The surface covered here is a mostly helical patch on a bacterial HPt domain-containing protein. It mixes leucines, an isoleucine and a tryptophan with polar and charged side chains, and takes in a short loop. The binder is a nanobody (VHH). All structures and binding effects described are model predictions, and experiments might show something different.

Target sequence: MDFKHLANELGVGEDIFIELVDSWINSTGEDIVTLESVRDASDINKAVDYAHKIKGASFQLGFNEIAEVAKSVEIRARSGSIEGLAAALGELRTKRVEIMEFRKNFPTHA

Starting nanobody: QVQLVESGGGLVQPGGSLRLSCVDSRSISGGYLMNWYRQAPGKERELVAALAADVLKYYADSVKGRFTISRDNAKNTVYLQMRDLKPEDTAVYYCNLPIRGLPGGDPWGQGTQVTVSS

A model of the two together, with the target as the first chain:
Amino acid sequence: MDFKHLANELGVGEDIFIELVDSWINSTGEDIVTLESVRDASDINKAVDYAHKIKGASFQLGFNEIAEVAKSVEIRARSGSIEGLAAALGELRTKRVEIMEFRKNFPTHA
Amino acid sequence: QVQLVESGGGLVQPGGSLRLSCVDSRSISGGYLMNWYRQAPGKERELVAALAADVLKYYADSVKGRFTISRDNAKNTVYLQMRDLKPEDTAVYYCNLPIRGLPGGDPWGQGTQVTVSS
């Protein structure tokens, strides 16, 4: 994970990018908790909406692996299935922790 | 070609509120990074807020807790809600859409004047 490169790809300074990463950590954490409440197909729109949010936010910051996990949830939910949701949430939680560790170790001032 | 139009500036007393709008007439701003900058007389242009993917937000320390950025995708509009305005908020405010690879480069708005004066 190279936050300097990703900031450059987004066209912002590293300080701005780091604030966006902090926002992603908070937003994705809340969205994961919401998705954990999804029990069955009666909650399918929740699965679609929140997977879509994680996918869009992750893609914007260049977290492509994370975006692909969320995309797979969104696609299955749009077809009426929450199969694989629990496994995907586990993967999202793990990747979120990895982003948090990169953020924690990233220098913010010269 | 992207066309960004700012509006909502004006003269307001300290403690007052204004809401700035940035309209993208070609509807290309959805999901892209949208920035609000300001430039006061004799100062460098500074980033005050940014919105990415409709949910990821940045605020400069000088405006945190007072300014809120948001988007209405149905109207292709990004808003900057400014509350508890102070004289040091006096500036021309610009919106900007840093889109790589689009014709015309990084699009900028024309700016809207905000004046906070007793």
């Amino acid at each position: 994970m190279d936050f300097k490169h990703l900031a450059n790809e987004l066209g912002v300074g590293e300080d701005i990018f780091i604030e966006l990463v902090d926002s992603w950590i908070n937003s994705t954490g809340e969205d994961i908790v919401t998705l954990e409440s999804v029990r069955d197909a009666s909650d399918i729109n929740k699965a679609v909406d929140y997977a879509h949010k994680i996918k869009g936010a992750s893609f914007q910051l260049g977290f492509n692996e994370i975006a692909e996990v969320a995309k797979s949830v969104e696609i299955r939910a749009r077809s009426g299935s929450i199969e694989g949701l629990a496994a995907a949430l586990g993967e999202l939680r793990t990747k979120r922790v990895e982003i948090m560790e990169f953020r924690k170790n990233f220098p913010t001032h010269a | 070609q992207v066309q960004l139009v700012e509006s909502g500036g004006g003269l307001v007393q300290p403690g007052g509120s204004l809401r700035l709008s940035c309209v993208d007439s070609r509807s290309i701003s959805g999901g892209y990074l949208m920035n609000w900058y300001r430039q006061a007389p004799g100062k460098e242009r500074e980033l005050v807020a940014a919105l990415a993917a409709d949910v990821l937000k940045y605020y400069a320390d000088s405006v945190k807790g007072r300014f809120t950025i948001s988007r209405d995708n149905a109207k292709n509009t990004v808003y900057l809600q400014m509350r508890d305005l102070k004289p040091e908020d006096t500036a021309v405010y610009y919106c900007n859409l840093p889109i790589r690879g689009l014709p015309g480069g990084d699009p900028w708005g024309q700016g809207t004047q905000v004046t906070v004066s007793s």

Numbering runs sequentially along each chain, without an antibody scheme. At the start, CDR2 supplies most of the interface. Its Leu56 lies against target Ser23, Trp24, Ala57 and Leu61, and its Lys57 backbone hydrogen-bonds to target Ser23. Binder Ala52 meets target Gln60, Ala53 meets target Ala57, and Tyr58 covers target Ile16 and Glu19. Outside CDR2, binder Leu33 and Leu47 touch target Leu10 and Ile16 respectively, while Lys64 and Arg100 form salt bridges with target Glu19 and Glu9. Each mutant is compared with its parent, the best nanobody so far.

The first mutant combines p.Leu56Thr and p.Tyr58Leu, and comes out far behind in the prediction. Both side chains shrink, plausibly giving up packing around target Trp24 and Ile16, but the model cannot place this mutant reliably, so its contacts are unknown.

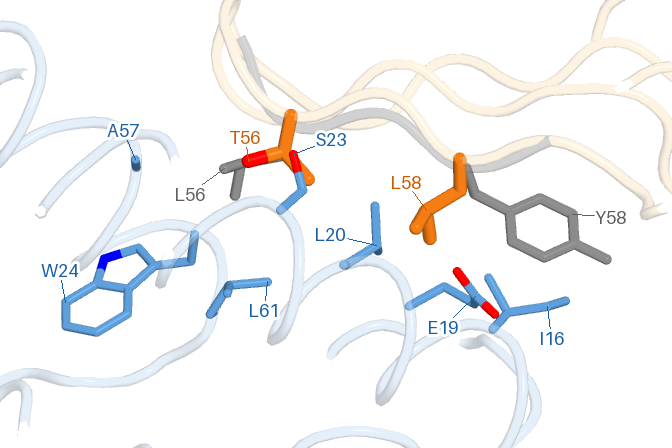
Mutations p.Leu56Thr and p.Tyr58Leu are overlaid on the parent's pose near target Trp24 and Ile16, with old side chains gray, new ones orange and target residues blue. The close-ups each come from a single predicted structure, whose polar contacts are dashed; the text follows the consensus of the predictions, so the two can differ.

With p.Leu56Phe and p.Tyr58Trp, the modelled interaction gets much weaker. No dependable binding geometry emerges. Larger rings offer more hydrophobic surface, but may not fit where leucine and tyrosine sit.

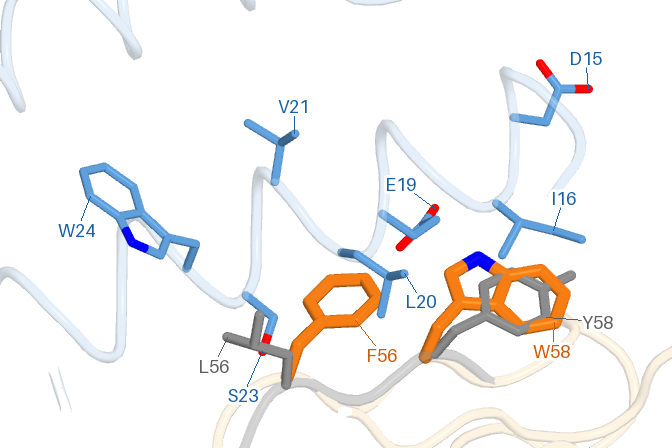
Mutations p.Leu56Phe and p.Tyr58Trp are overlaid on the parent's pose near target Ile16, Glu19 and Trp24.

Pairing p.Gly31Leu with p.Ala53Leu is predicted to be severely damaging. In the parent, Gly31 only grazes target Gln60, while Ala53 rests on target Ala57. A leucine could crowd either spot, though the mutant's placement is too uncertain to tell.

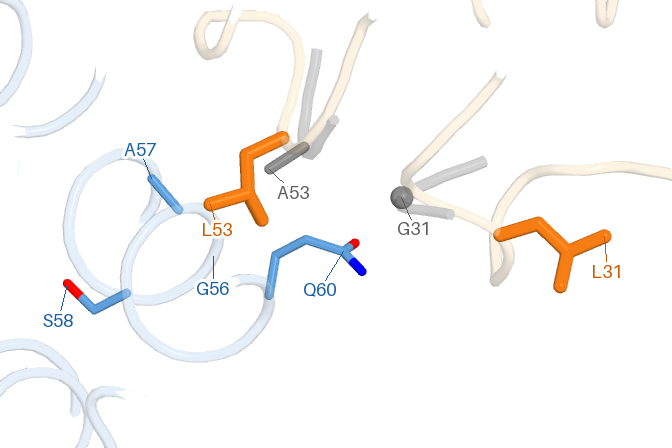
Mutations p.Gly31Leu and p.Ala53Leu are overlaid on the parent's pose near target Ala57 and Gln60.

The single mutation p.Ala52Leu comes out ahead in the prediction and gives a new parent. Alanine reaches only target Gln60, whereas leucine keeps that contact and extends to target Leu10, Leu20 and Leu61. The likely benefit is that a branched hydrocarbon fills spare room among these leucines and shields them from water.

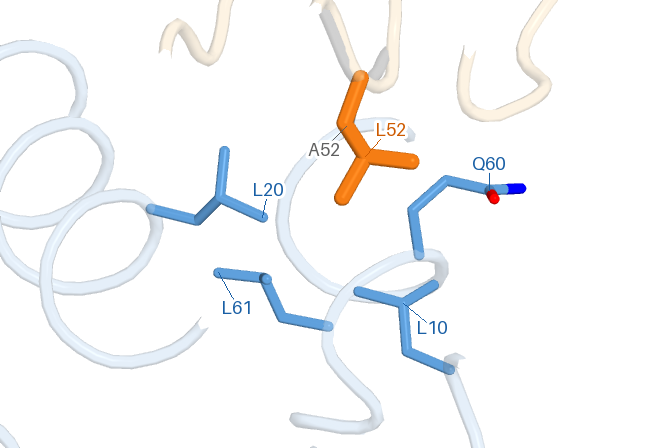
Mutation p.Ala52Leu appears with target Leu10, Leu20, Gln60 and Leu61.

When p.Leu33Ser accompanies p.Ala53Leu, predicted affinity falls steeply. In this parent, Leu33 just brushes target Val12, and Ala53 sits against target Ala57 and Gln60. The mutant has no trustworthy pose. Crowding at binder position 53 is again possible, but the serine may contribute.

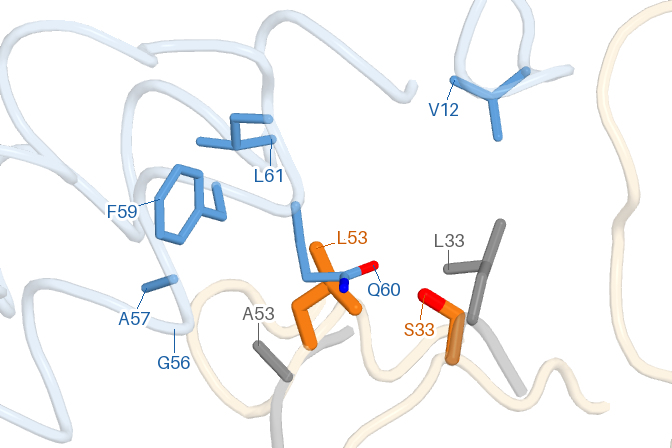
Mutations p.Leu33Ser and p.Ala53Leu are overlaid on the parent's pose near target Val12, Ala57 and Gln60.

On its own, p.Ala53Ser makes the modelled interaction much weaker. Adding just a hydroxyl beside target Ala57 and Gln60 leaves the complex unsettled. The spot may be too tight for anything beyond a methyl group, or may bury the hydroxyl without a hydrogen-bond partner.

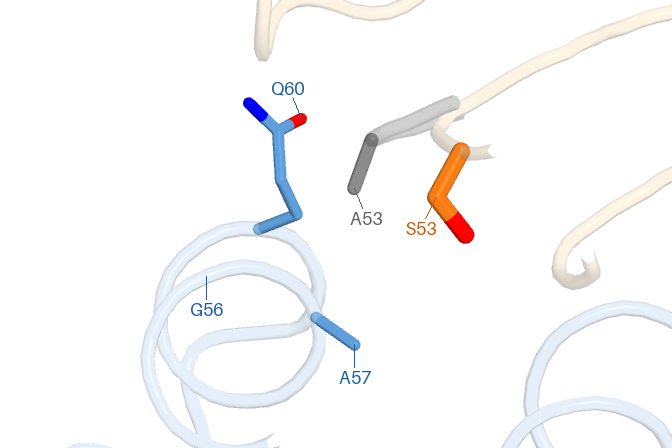
Mutation p.Ala53Ser appears with target Gly56, Ala57 and Gln60.

The mutant carrying p.Gly31Tyr and p.Leu56Ile lands far behind in the prediction. Its orientation on the target is uncertain. Isoleucine branches closer to the backbone than leucine and may fit poorly by target Trp24 and Leu61, but replacing the flexible glycine near target Gln60 could also be responsible.

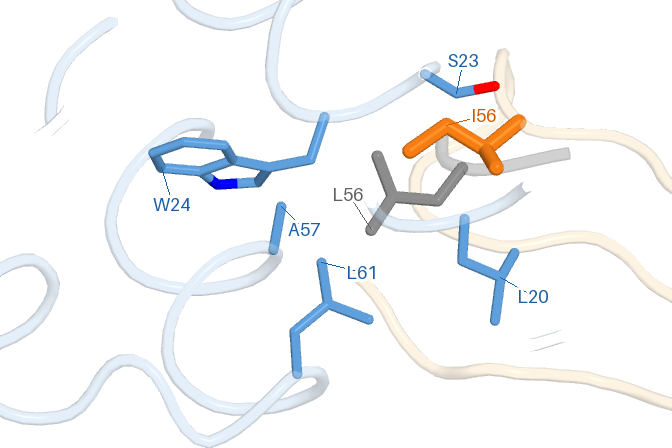
Mutation p.Leu56Ile is shown with target Ser23, Trp24, Ala57 and Leu61.

Together, p.Leu33Phe and p.Tyr58Arg are predicted to be highly damaging. Arginine might seem a natural partner for target Glu19, yet it removes the ring lying on target Ile16, while phenylalanine adds bulk near target Val12. Without a reliable pose, the cause stays open.

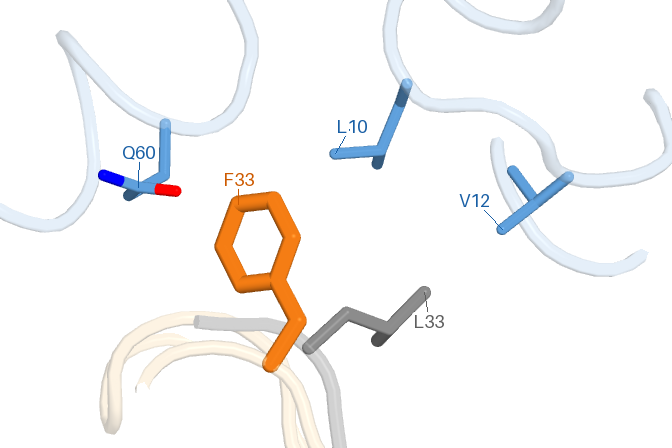
Mutation p.Leu33Phe is overlaid on the parent's pose near target Leu10, Val12 and Gln60.

For p.Ala53Leu with p.Lys57Ser, predicted affinity falls sharply. The model finds no convincing arrangement. Serine could in principle keep the backbone hydrogen bond to target Ser23, so suspicion leans toward the leucine, which replaces an alanine already seen to be sensitive.

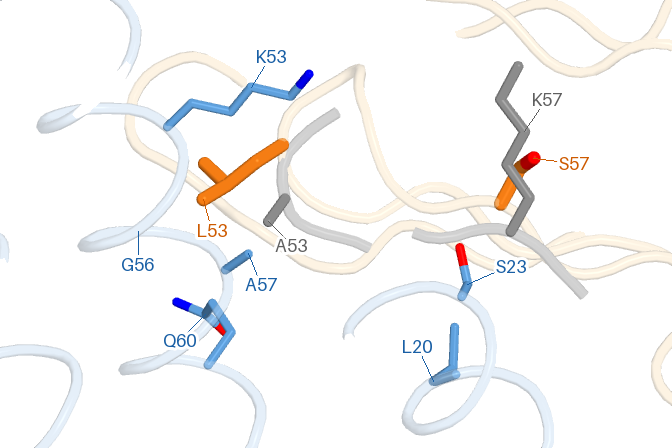
Mutations p.Ala53Leu and p.Lys57Ser appear with target Ser23, Ala57 and Gln60.

Combining p.Val55Thr and p.Tyr58Phe greatly weakens the modelled interaction. One adds a hydroxyl where valine leans on target Lys53, and the other removes a hydroxyl from the ring over target Ile16 and Glu19. The mutant cannot be placed with confidence, and the contacts do not explain so large an effect.

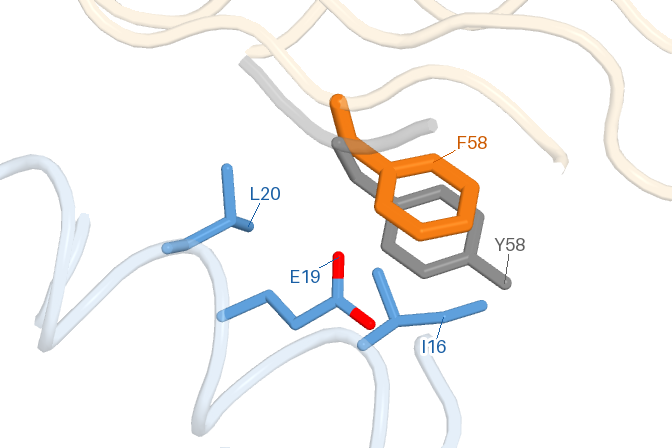
Mutation p.Tyr58Phe is shown with target Ile16, Glu19 and Leu20.

With p.Lys57Thr and p.Tyr58Gly, predicted affinity rises, and both mutations join the parent. Threonine keeps the backbone hydrogen bond to target Ser23. Glycine gives up the ring's packing and only skims target Ile16, Glu19 and Leu20, but binder Leu33 now settles against target Leu10 and Val12, and binder Leu47 also reaches Val12. Removing bulk may let these hydrophobic neighbours sit closer, although neither mutation can be credited alone.

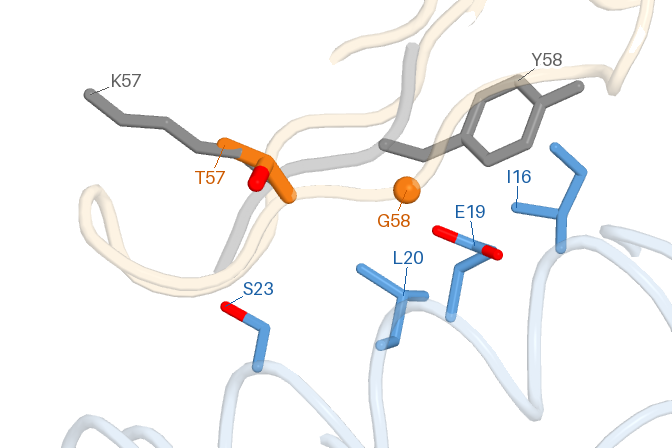
Mutations p.Lys57Thr and p.Tyr58Gly appear with target Ile16, Glu19, Leu20 and Ser23.

By itself, p.Leu56Gln is predicted to be very damaging. Glutamine stays against target Ser23 and Trp24 and adds a hydrogen bond to target Ser27, but loses leucine's contacts with target Ala57 and Leu61. The new bond apparently cannot repay the lost hydrophobic packing and the cost of taking an amide out of water.

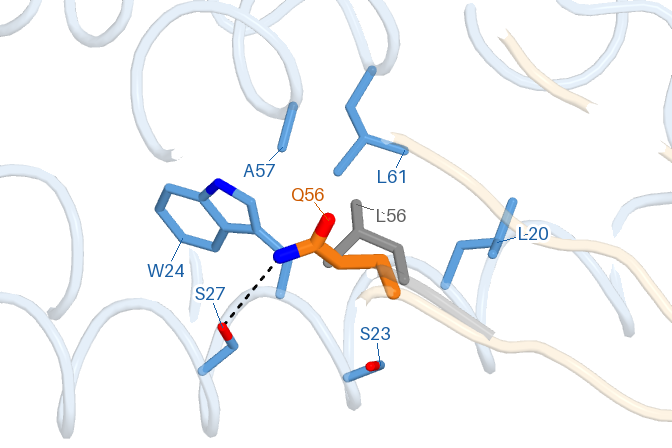
Mutation p.Leu56Gln is shown with target Trp24, Ser27, Ala57 and Leu61.

The pair p.Asn35Gln and p.Ile99Arg is predicted to be advantageous and is carried forward. Binder Gln35 lightly touches target Gly11 as well as Val12, which asparagine already grazes. Position 99 has no consistent target contact before or after, and binder Arg100 loses its hydrogen bond to the backbone of target Glu9 and its packing against Glu9 and Leu10. These contacts do not account for the gain.

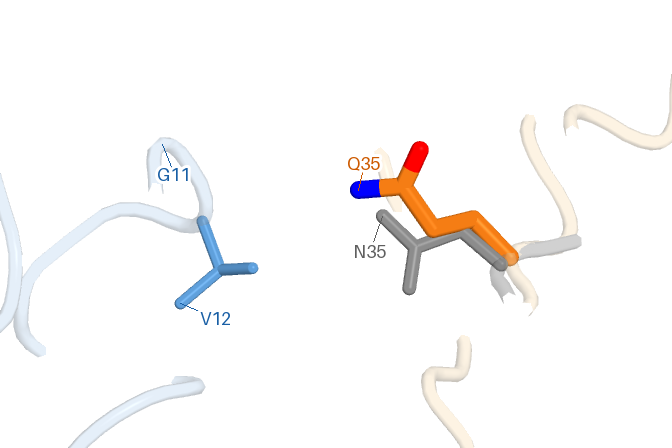
Mutation p.Asn35Gln appears with target Gly11 and Val12.

Introducing p.Leu33Pro puts the mutant behind in the prediction. Proline touches target Gln60 instead of Val12, and binder Ala53 gains a backbone hydrogen bond to that glutamine. Losing the valine contact, or stiffening CDR1 with proline's ring, may outweigh these additions.

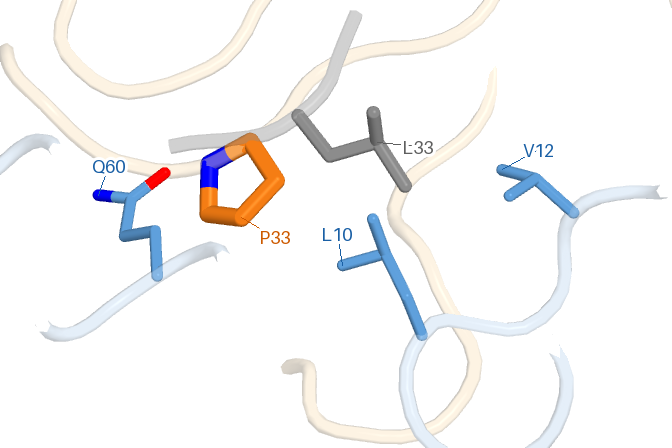
Mutation p.Leu33Pro is shown with target Leu10, Val12 and Gln60.

The mutation p.Gly30Asp is predicted to be tolerated, with essentially no change, so the parent stays. Neither residue makes lasting contact with the target, which probably explains why the added charge matters so little.

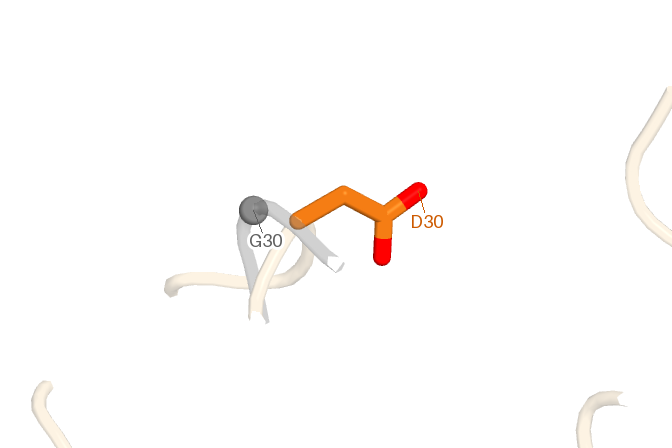
Mutation p.Gly30Asp is shown with no target residue near enough to draw.

With p.Leu33Met and p.Gly58Tyr, predicted affinity holds about level, and neither is kept. Methionine reaches target Leu10 as well as Val12, and the restored tyrosine covers target Ile16 and Glu19. Hydrogen bonds involving backbone atoms now link binder Tyr59, Arg100 and Gly101 to target Glu19, Glu9 and Leu10 respectively, and binder Asp61 is no longer near the like charge of target Glu19. However, binder Leu47 loses target Val12 and Leu52 loses target Leu61, so gains and losses seem to cancel.

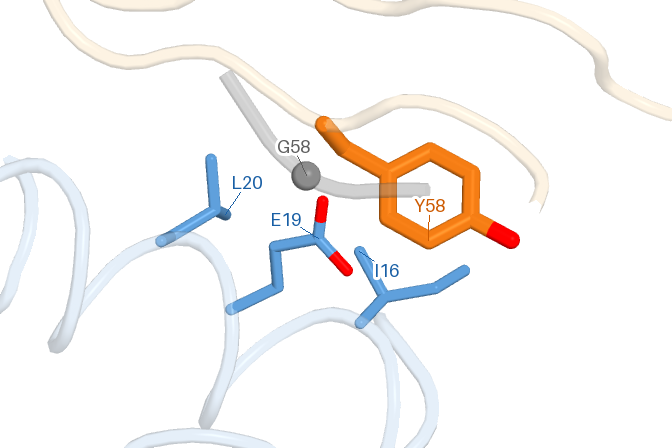
Mutation p.Gly58Tyr appears with target Ile16, Glu19 and Leu20.

A mutant with p.Thr57Ser and p.Gly58Arg comes out far behind in the prediction. Its pose is unresolved, leaving the fate of the hydrogen bond to target Ser23 unknown. A long charged side chain may sit badly beside target Ile16 and Leu20, despite Glu19 nearby, but the serine's share cannot be separated.

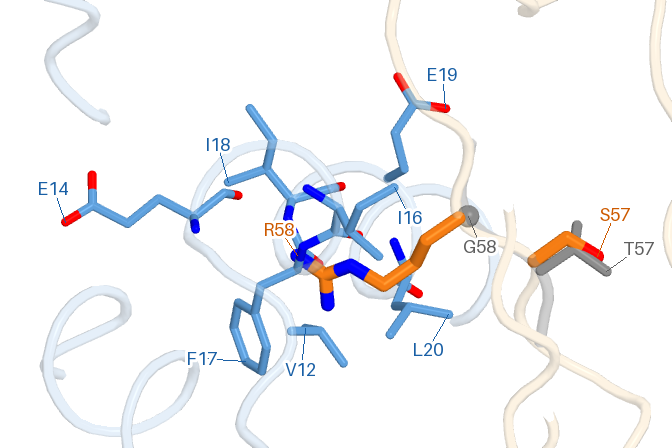
Mutations p.Thr57Ser and p.Gly58Arg are overlaid on the parent's pose near target Ile16, Glu19 and Leu20.

After p.Leu56Tyr and p.Thr57Trp, the modelled interaction gets far weaker. Tryptophan preserves the backbone bond to target Ser23, while tyrosine reaches target Ser27 and Lys53 but leaves Leu61. The nanobody shifts, bringing its Tyr32 onto target Gly56 and taking its Leu52 off target Leu10 and Leu20. The extra bulk seems to pry CDR2 away from the target's leucines.

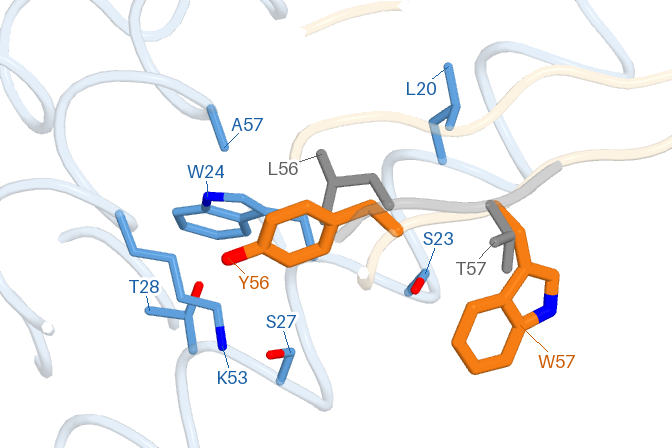
Mutations p.Leu56Tyr and p.Thr57Trp appear with target Ser23, Trp24, Ser27 and Lys53.

When p.Leu56Met is paired with p.Tyr59Ile, predicted affinity falls a long way. Methionine trades target Leu61 for Ser27. Binder position 59, previously just skimming target Ile16 and Glu19, gains a backbone hydrogen bond to the latter, and binder Arg100 forms a salt bridge with target Glu9. Meanwhile, binder Leu52 exchanges target Leu10 and Leu20 for Ala57, and Val55 loses target Lys53. Polar gains again appear unable to replace hydrophobic fit.

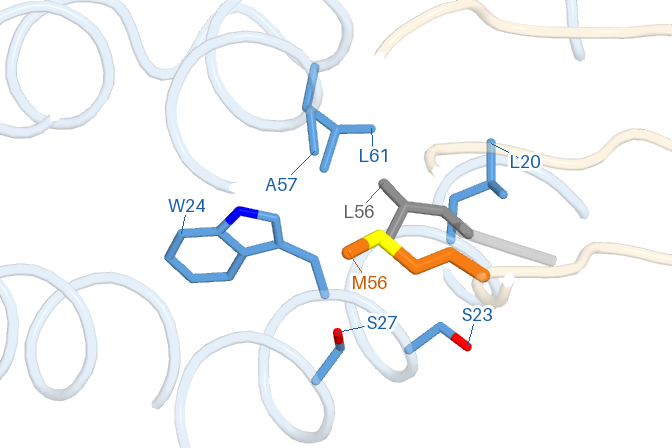
Mutation p.Leu56Met is shown with target Trp24, Ser27, Ala57 and Leu61.

The best design overall carries p.Asn35Gln, p.Ala52Leu, p.Lys57Thr, p.Tyr58Gly and p.Ile99Arg. It comes out far ahead of the starting nanobody in the prediction, with a confidently modelled interface.

Final nanobody: QVQLVESGGGLVQPGGSLRLSCVDSRSISGGYLMQWYRQAPGKERELVAALLADVLTGYADSVKGRFTISRDNAKNTVYLQMRDLKPEDTAVYYCNLPRRGLPGGDPWGQGTQVTVSS

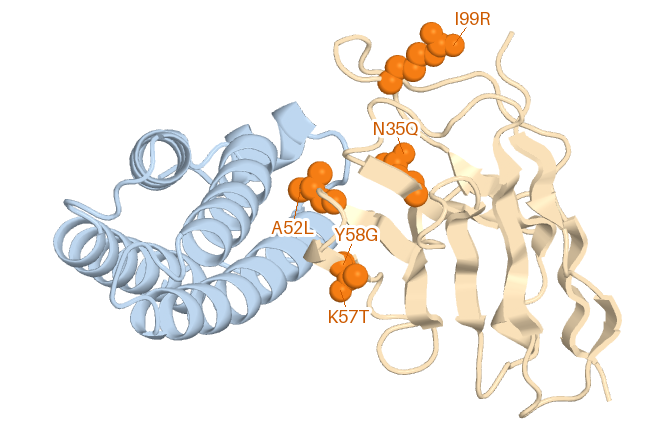
The whole final complex shows the target in pale blue and the binder in pale orange, with side chains that differ from the start as orange spheres.

Against this target, the predictions favor a closely fitted hydrophobic interface built on CDR2. Binder Leu52 covers target Leu10, Leu20, Gln60 and Leu61, while binder Leu56 covers target Ser23, Trp24, Ala57 and Leu61. Alanine is favored at binder position 53, and position 57 holds target Ser23 through its backbone. Threonine there does well with glycine at 58, although tyrosine at 58 is comparable when paired with Met33. Around this core, the binder keeps nonpolar side chains at 33 and 47 by target Val12, Tyr32 on target Gln60, Val55 on target Lys53, and Lys64 paired with target Glu19.

The predictions disfavor serine at binder position 53, glutamine at 56 and proline at 33, each tested alone. Leucine at 53, arginine at 58 and the other replacements tried at 56 also look risky, though they appear only in combinations. Above all, the predictions argue against trading the packing on the target's leucines for extra hydrogen bonds or salt bridges.